# Mutating an antibody against a GreA/GreB domain

The target was the transcription elongation factor GreA/GreB C-terminal domain-containing protein from Candidatus Buchananbacteria.

Target sequence: MFNKSNKINIGDKVLVVVNGEAQELEIVDSPVGDPKKSKISFLTPLAQAILGKGYPSRVTVKLPNGNNLECQLIKPILT

Starting antibody Fv, each chain numbered sequentially: VH: EVQLVESGGGLVQPGGSLRLSCAASGFTFRRSLISWVRQAPGKGLEWVASITIFNGRTDYADSVKGRFTISADTSKNTAYLQMNSLRAEDTAVYYCARYQSPPSLEVLWGQGTLVTVSS VL: DIQMTQSPSSLSASVGDRVTITCRASQDIDNYLAWYQQKPGKAPKLLIYSADTLQSGVPSRFSGSGSGTDFTLTISSLQPEDFATYYCQQLKGSPLTFGQGTKVEIK

All structures and outcomes here are computed predictions, and none was confirmed by experiment.

Variant 1. Changing heavy arginine 31 to histidine and heavy tyrosine 99 to glutamate made predicted affinity fall sharply. Arg31, in CDR-H1, had rested against target Gln48, and Tyr99, in CDR-H3, against target Pro31. The variant could not be placed reliably. A charge beside the nonpolar proline may have been costly, though either mutation could have been responsible.

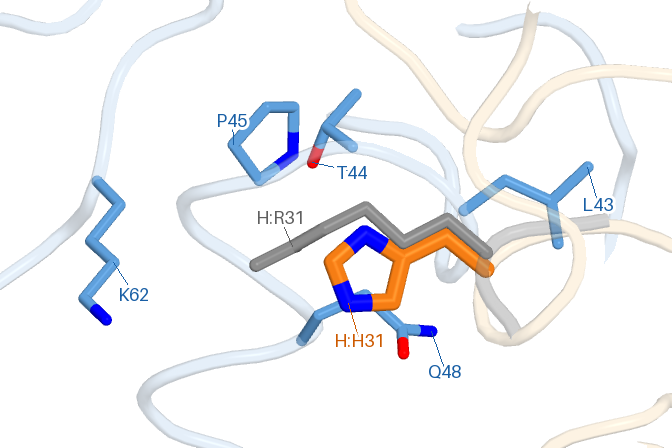
Heavy arginine 31 to histidine, overlaid on the earlier pose near target Gln48, with the old side chain gray, the new one orange and target residues blue. Only one of the repeated predictions is pictured each time, with dashes for its possible hydrogen bonds; the text counts only contacts that most of the models share.

Variant 2. Heavy arginine 31 to threonine, paired with light leucine 91 to glutamate, ranked far lower. Leu91, in CDR-L3, had packed against target Pro31 and Val32 while its backbone hydrogen-bonded to target Ser30. No dependable pose emerged. Glutamate probably suited that greasy patch poorly, but threonine also shortened the reach toward target Gln48.

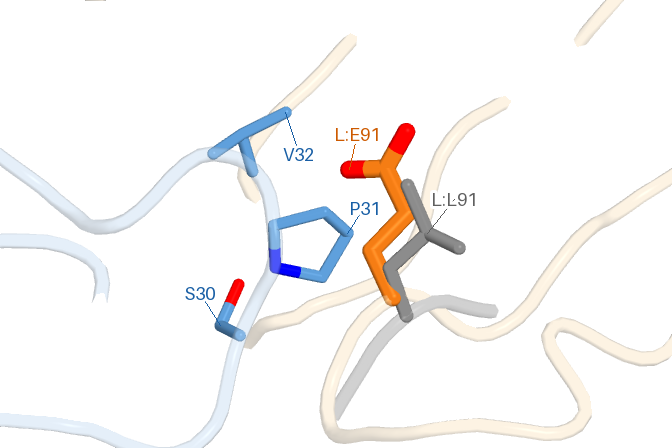
Light leucine 91 to glutamate, with target Ser30, Pro31 and Val32.

Variant 3. With heavy threonine 52 to valine and heavy tyrosine 99 to isoleucine, the antibody was less likely to bind, by the model. Thr52, in CDR-H2, had touched target Phe42. Valine kept its shape without the hydroxyl, while isoleucine removed the ring beside target Pro31. The new contacts were uncertain, and the two effects could not be separated.

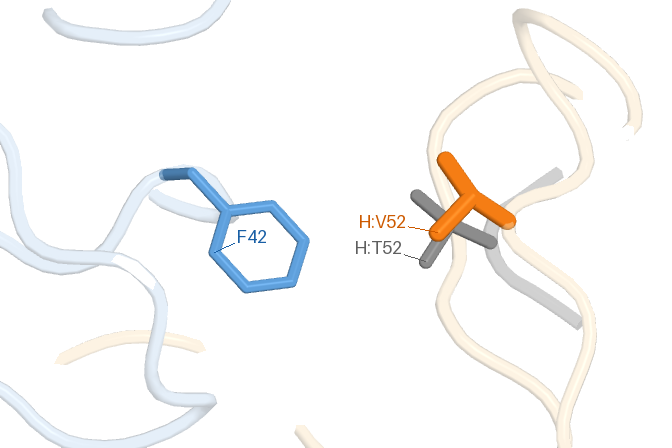
Heavy threonine 52 to valine, overlaid on the earlier pose beside target Phe42.

Variant 4. Heavy serine 101 to proline lowered predicted affinity. This CDR-H3 serine had sat against target Leu43, and the variant's placement was unclear. Proline restricts the backbone and cannot donate a hydrogen bond, either of which might have disturbed the loop's fit.

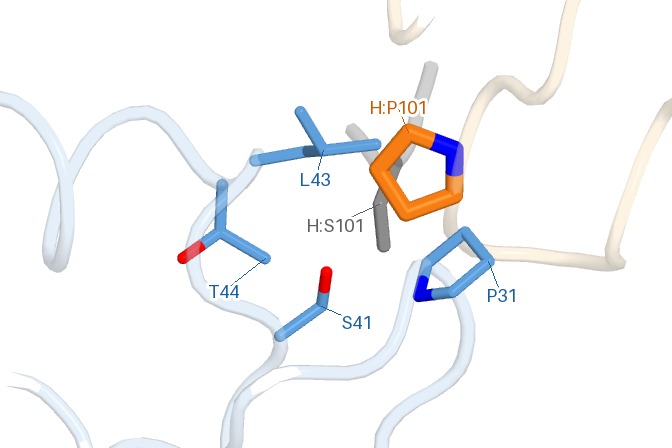
Heavy serine 101 to proline, with target Pro31, Ser41, Leu43 and Thr44.

Variant 5. Heavy phenylalanine 54 to tyrosine ranked lower. The CDR-H2 ring had nestled among target Phe42, Gln48 and Leu51. Tyrosine added only a hydroxyl, yet the model no longer settled on a pose, suggesting that this largely nonpolar site had little room for a polar tip.

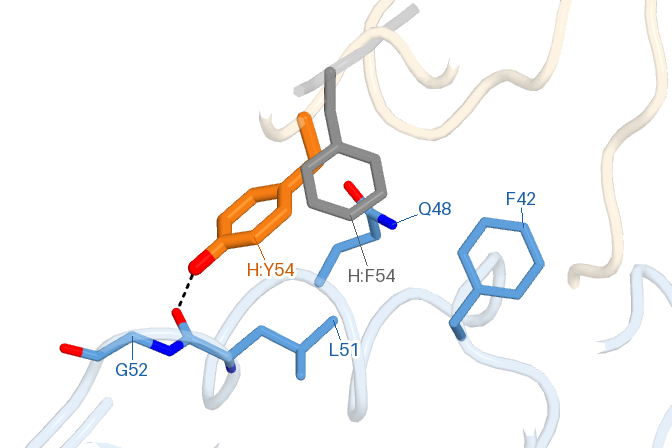
Heavy phenylalanine 54 to tyrosine, with target Phe42, Gln48 and Leu51.

Variant 6. Predicted affinity fell when heavy leucine 33 was changed to asparagine. Leu33, in CDR-H1, had made a hydrophobic contact with target Leu43. The replacement's contacts could not be trusted, but a polar amide of similar size was plausibly a poorer partner for leucine.

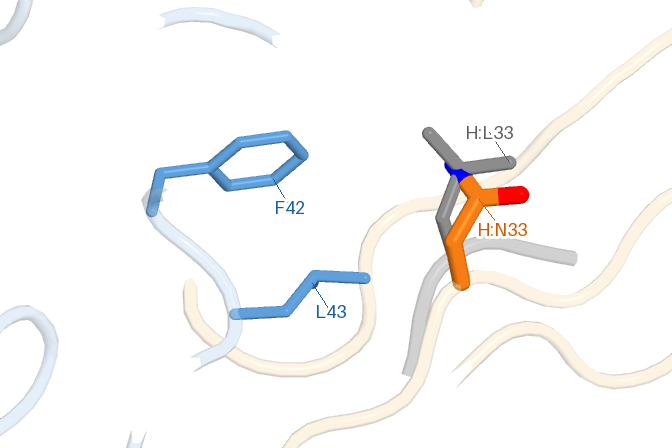
Heavy leucine 33 to asparagine, with target Phe42 and Leu43.

Variant 7. Light aspartate 30 to serine left the ranking about the same. The CDR-L1 aspartate had only grazed target Lys39, and serine made no lasting contact. Their opposite charges apparently contributed little, and the starting design remained the current lead.

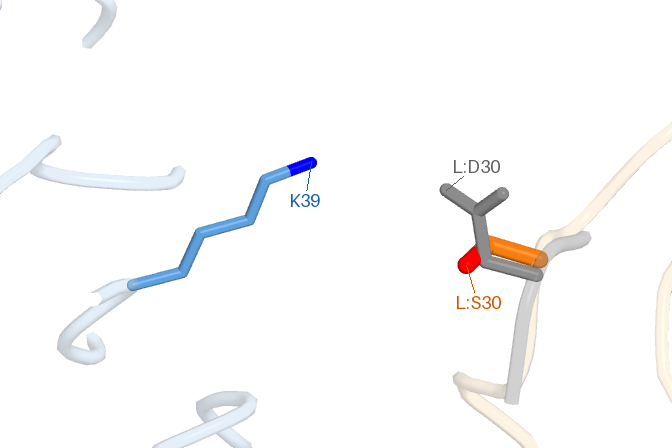
Light aspartate 30 to serine, with target Lys39.

Variant 8. The combination of heavy leucine 33 to tryptophan and heavy phenylalanine 54 to leucine ranked lower. It added bulk beside target Leu43 and removed the ring next to target Phe42. Crowding or looser packing could each have hurt, and there was no reliable pose to tell them apart.

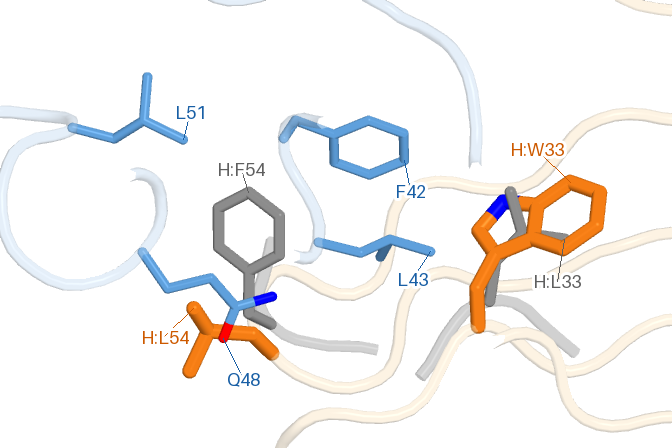
Heavy leucine 33 to tryptophan and heavy phenylalanine 54 to leucine, with target Phe42, Leu43, Gln48 and Leu51.

Variant 9. On its own, heavy phenylalanine 54 to leucine also reduced predicted affinity. The binding geometry was again uncertain. Being hydrophobic seemed insufficient here, perhaps because leucine could not cover target Phe42, Gln48 and Leu51 as the flat ring had.

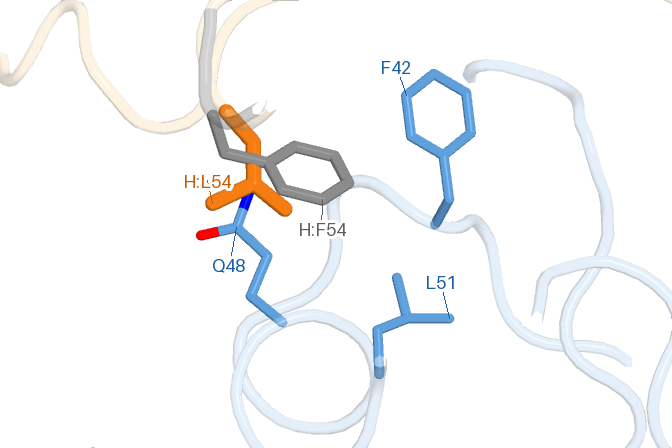
Heavy phenylalanine 54 to leucine, with target Phe42, Gln48 and Leu51.

Variant 10. Heavy arginine 30 to tryptophan with heavy phenylalanine 54 to proline made binding less likely, by the model. Arg30, in CDR-H1, had merely brushed target Gln48, whereas Phe54 had packed closely. Losing that ring was the likelier cause, although the pose was unresolved and tryptophan was never tested alone.

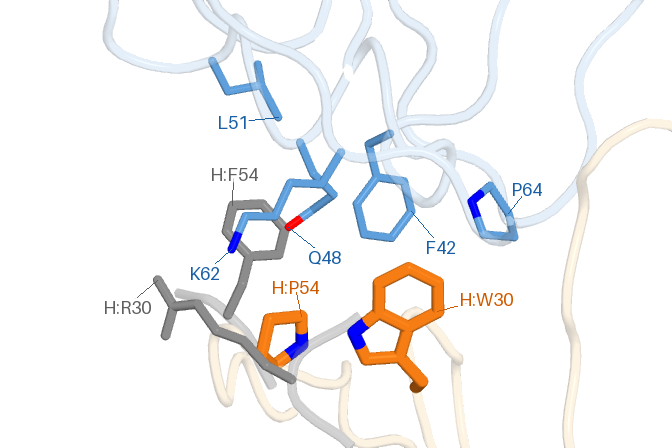
Heavy arginine 30 to tryptophan and heavy phenylalanine 54 to proline, with target Phe42, Gln48, Leu51, Lys62 and Pro64.

Variant 11. Heavy tyrosine 99 to leucine ranked lower and gave no trustworthy pose. Aromatic rings often pack well against proline, so target Pro31 may have needed the tyrosine's flat face. That reading also fitted the earlier variants carrying glutamate or isoleucine here.

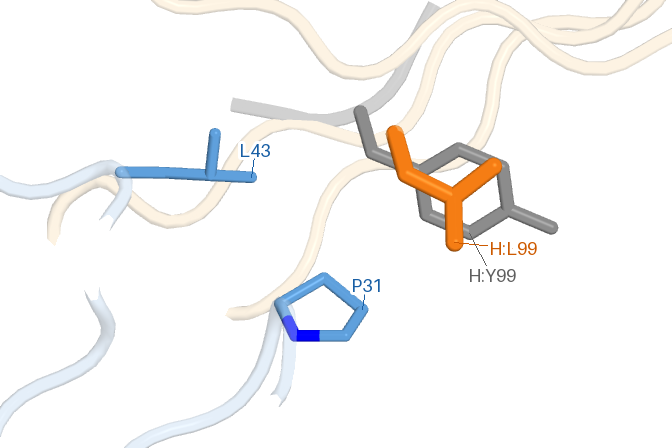
Heavy tyrosine 99 to leucine, with target Pro31 and Leu43.

Variant 12. Heavy phenylalanine 54 to glutamine brought predicted affinity down. A flexible, polar side chain replaced the ring beside target Phe42 and Leu51, and its contacts remained in doubt. Taken together, the mutations here suggested a site that wanted both phenylalanine's shape and its nonpolar character.

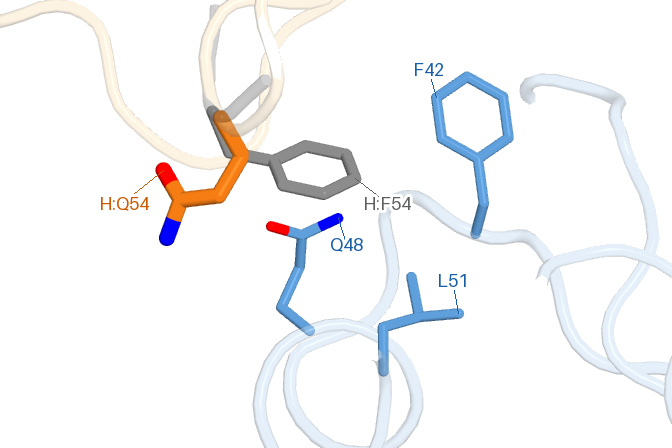
Heavy phenylalanine 54 to glutamine, with target Phe42, Gln48 and Leu51.

Variant 13. Heavy proline 102 to phenylalanine and light leucine 96 to methionine together raised predicted affinity. In CDR-H3, proline had scarcely reached target Pro45 and Pro64, but phenylalanine packed against both. In CDR-L3, methionine met target Pro31, where leucine had made no consistent contact. Light Tyr32 also gained contact with target Ser30. Added nonpolar packing probably helped, though neither mutation could be credited alone. Both entered the current lead.

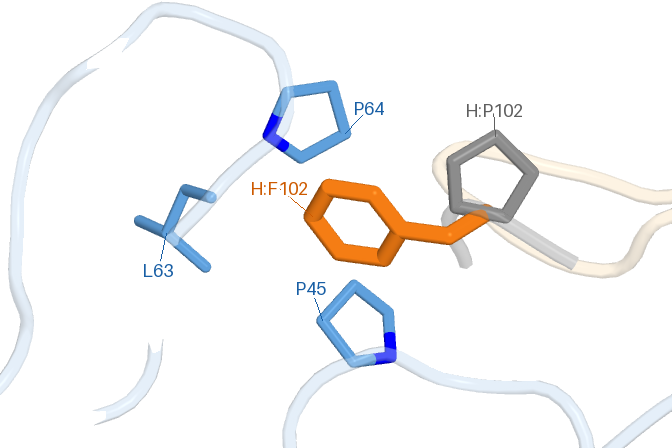
Heavy proline 102 to phenylalanine, with target Pro45, Leu63 and Pro64.

Variant 14. Light leucine 91 to valine ranked below the current lead. Both residues packed against target Pro31 and made the backbone hydrogen bond to target Ser30, so the contacts did not explain the drop. The smaller valine may simply have filled the space less well.

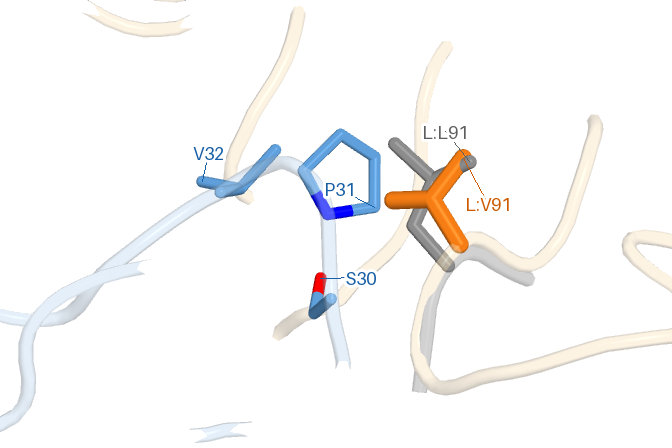
Light leucine 91 to valine, with target Ser30, Pro31 and Val32.

Variant 15. After heavy serine 101 to asparagine, the antibody was more likely to bind, by the model. In the current lead, serine had hydrogen-bonded to target Ser41 and the backbone of target Pro31, and touched target Leu43. Asparagine lost the Ser41 bond but kept the Pro31 bond, and packed against target Ser41, Leu43 and Thr44. It seemed to fill more space while still donating a hydrogen bond, which proline could not do. The mutation was carried forward.

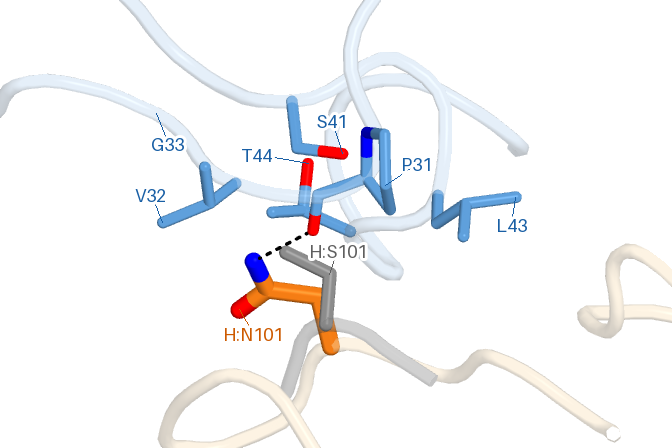
Heavy serine 101 to asparagine, with target Pro31, Ser41, Leu43 and Thr44.

Variant 16. Light lysine 92 to arginine made no appreciable difference to predicted affinity. Both positively charged side chains only skimmed target Asp29 and Ser30 from CDR-L3, and neither formed a salt bridge. The current lead kept lysine.

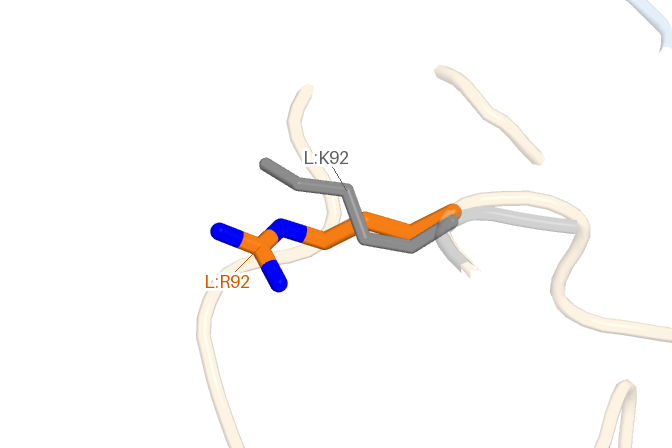
Light lysine 92 to arginine, with no target residue close enough to draw.

Variant 17. Heavy asparagine 55 to methionine ranked higher. The CDR-H2 asparagine had lacked a stable target contact, while the longer, nonpolar methionine reached target Ile10. The backbone of heavy Arg31 also gained a hydrogen bond to target Gln48. Extending the hydrophobic interface was a plausible reason for the gain, and this variant became the current lead.

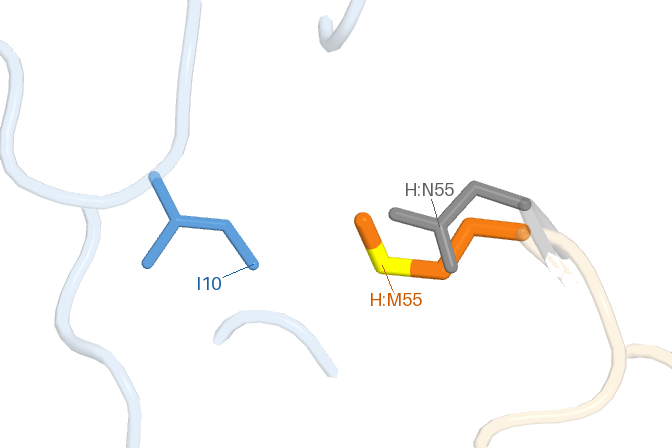
Heavy asparagine 55 to methionine, with target Ile10.

Variant 18. With light leucine 91 to isoleucine, predicted affinity held roughly steady. Isoleucine preserved the backbone bond to target Ser30 and the packing against target Pro31 and Val32. Light Tyr49 picked up target Val32, while heavy Asn101 lost touch with target Ser41. Given the valine result, size seemed to matter more than branching. The current lead kept leucine.

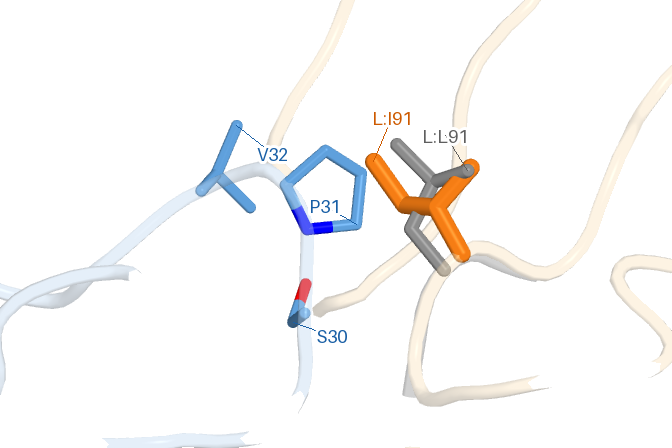
Light leucine 91 to isoleucine, with target Ser30, Pro31 and Val32.

The best design was variant 17, carrying heavy Met55, Asn101 and Phe102 and light Met96. It ranked far higher than the start, with moderate confidence in its predicted interface.

Final sequence: VH: EVQLVESGGGLVQPGGSLRLSCAASGFTFRRSLISWVRQAPGKGLEWVASITIFMGRTDYADSVKGRFTISADTSKNTAYLQMNSLRAEDTAVYYCARYQNFPSLEVLWGQGTLVTVSS VL: DIQMTQSPSSLSASVGDRVTITCRASQDIDNYLAWYQQKPGKAPKLLIYSADTLQSGVPSRFSGSGSGTDFTLTISSLQPEDFATYYCQQLKGSPMTFGQGTKVEIK

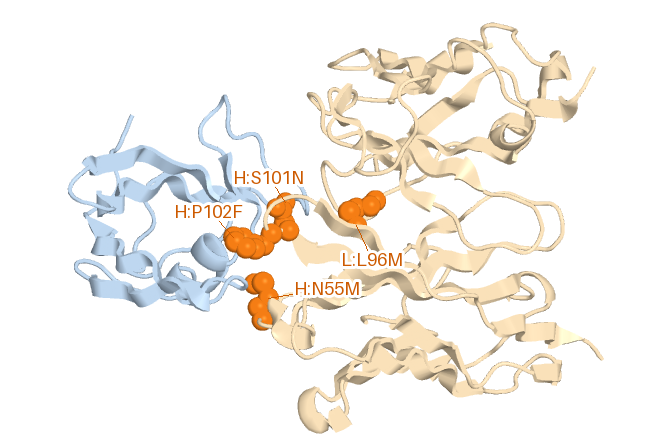
The final complex, with the target pale blue, the antibody pale orange and side chains that differ from the start as orange spheres.

The predictions favored close, mostly nonpolar packing around two target loops. At target Pro31 and Val32, they preferred aromatic heavy Tyr99 and a leucine-sized hydrophobe at light 91, supported by heavy Leu105 and light Met96. Around target Phe42 and Leu43, they favored keeping heavy Leu33 and Thr52, with phenylalanine at heavy 54 against nearby target Gln48 and Leu51. Heavy Asn101 bridged the loops with a small polar side chain that could bond to the target's backbone.

Farther out, the favored design placed heavy Phe102 against target Pro45, Leu63 and Pro64, and heavy Met55 against target Ile10. Heavy Arg57 formed a salt bridge with target Asp29, and heavy Arg31 hydrogen-bonded to target Gln48 and the backbone of target Lys62, though neither arginine was tested alone.

The predictions argued against replacing the rings at heavy 54 and 99, putting asparagine at heavy 33 or proline at heavy 101, or shrinking light 91. Glutamate beside target Pro31 also looked unfavorable, although it appeared only in double mutants. The swaps tried at light 30 and 92 offered no predicted gain.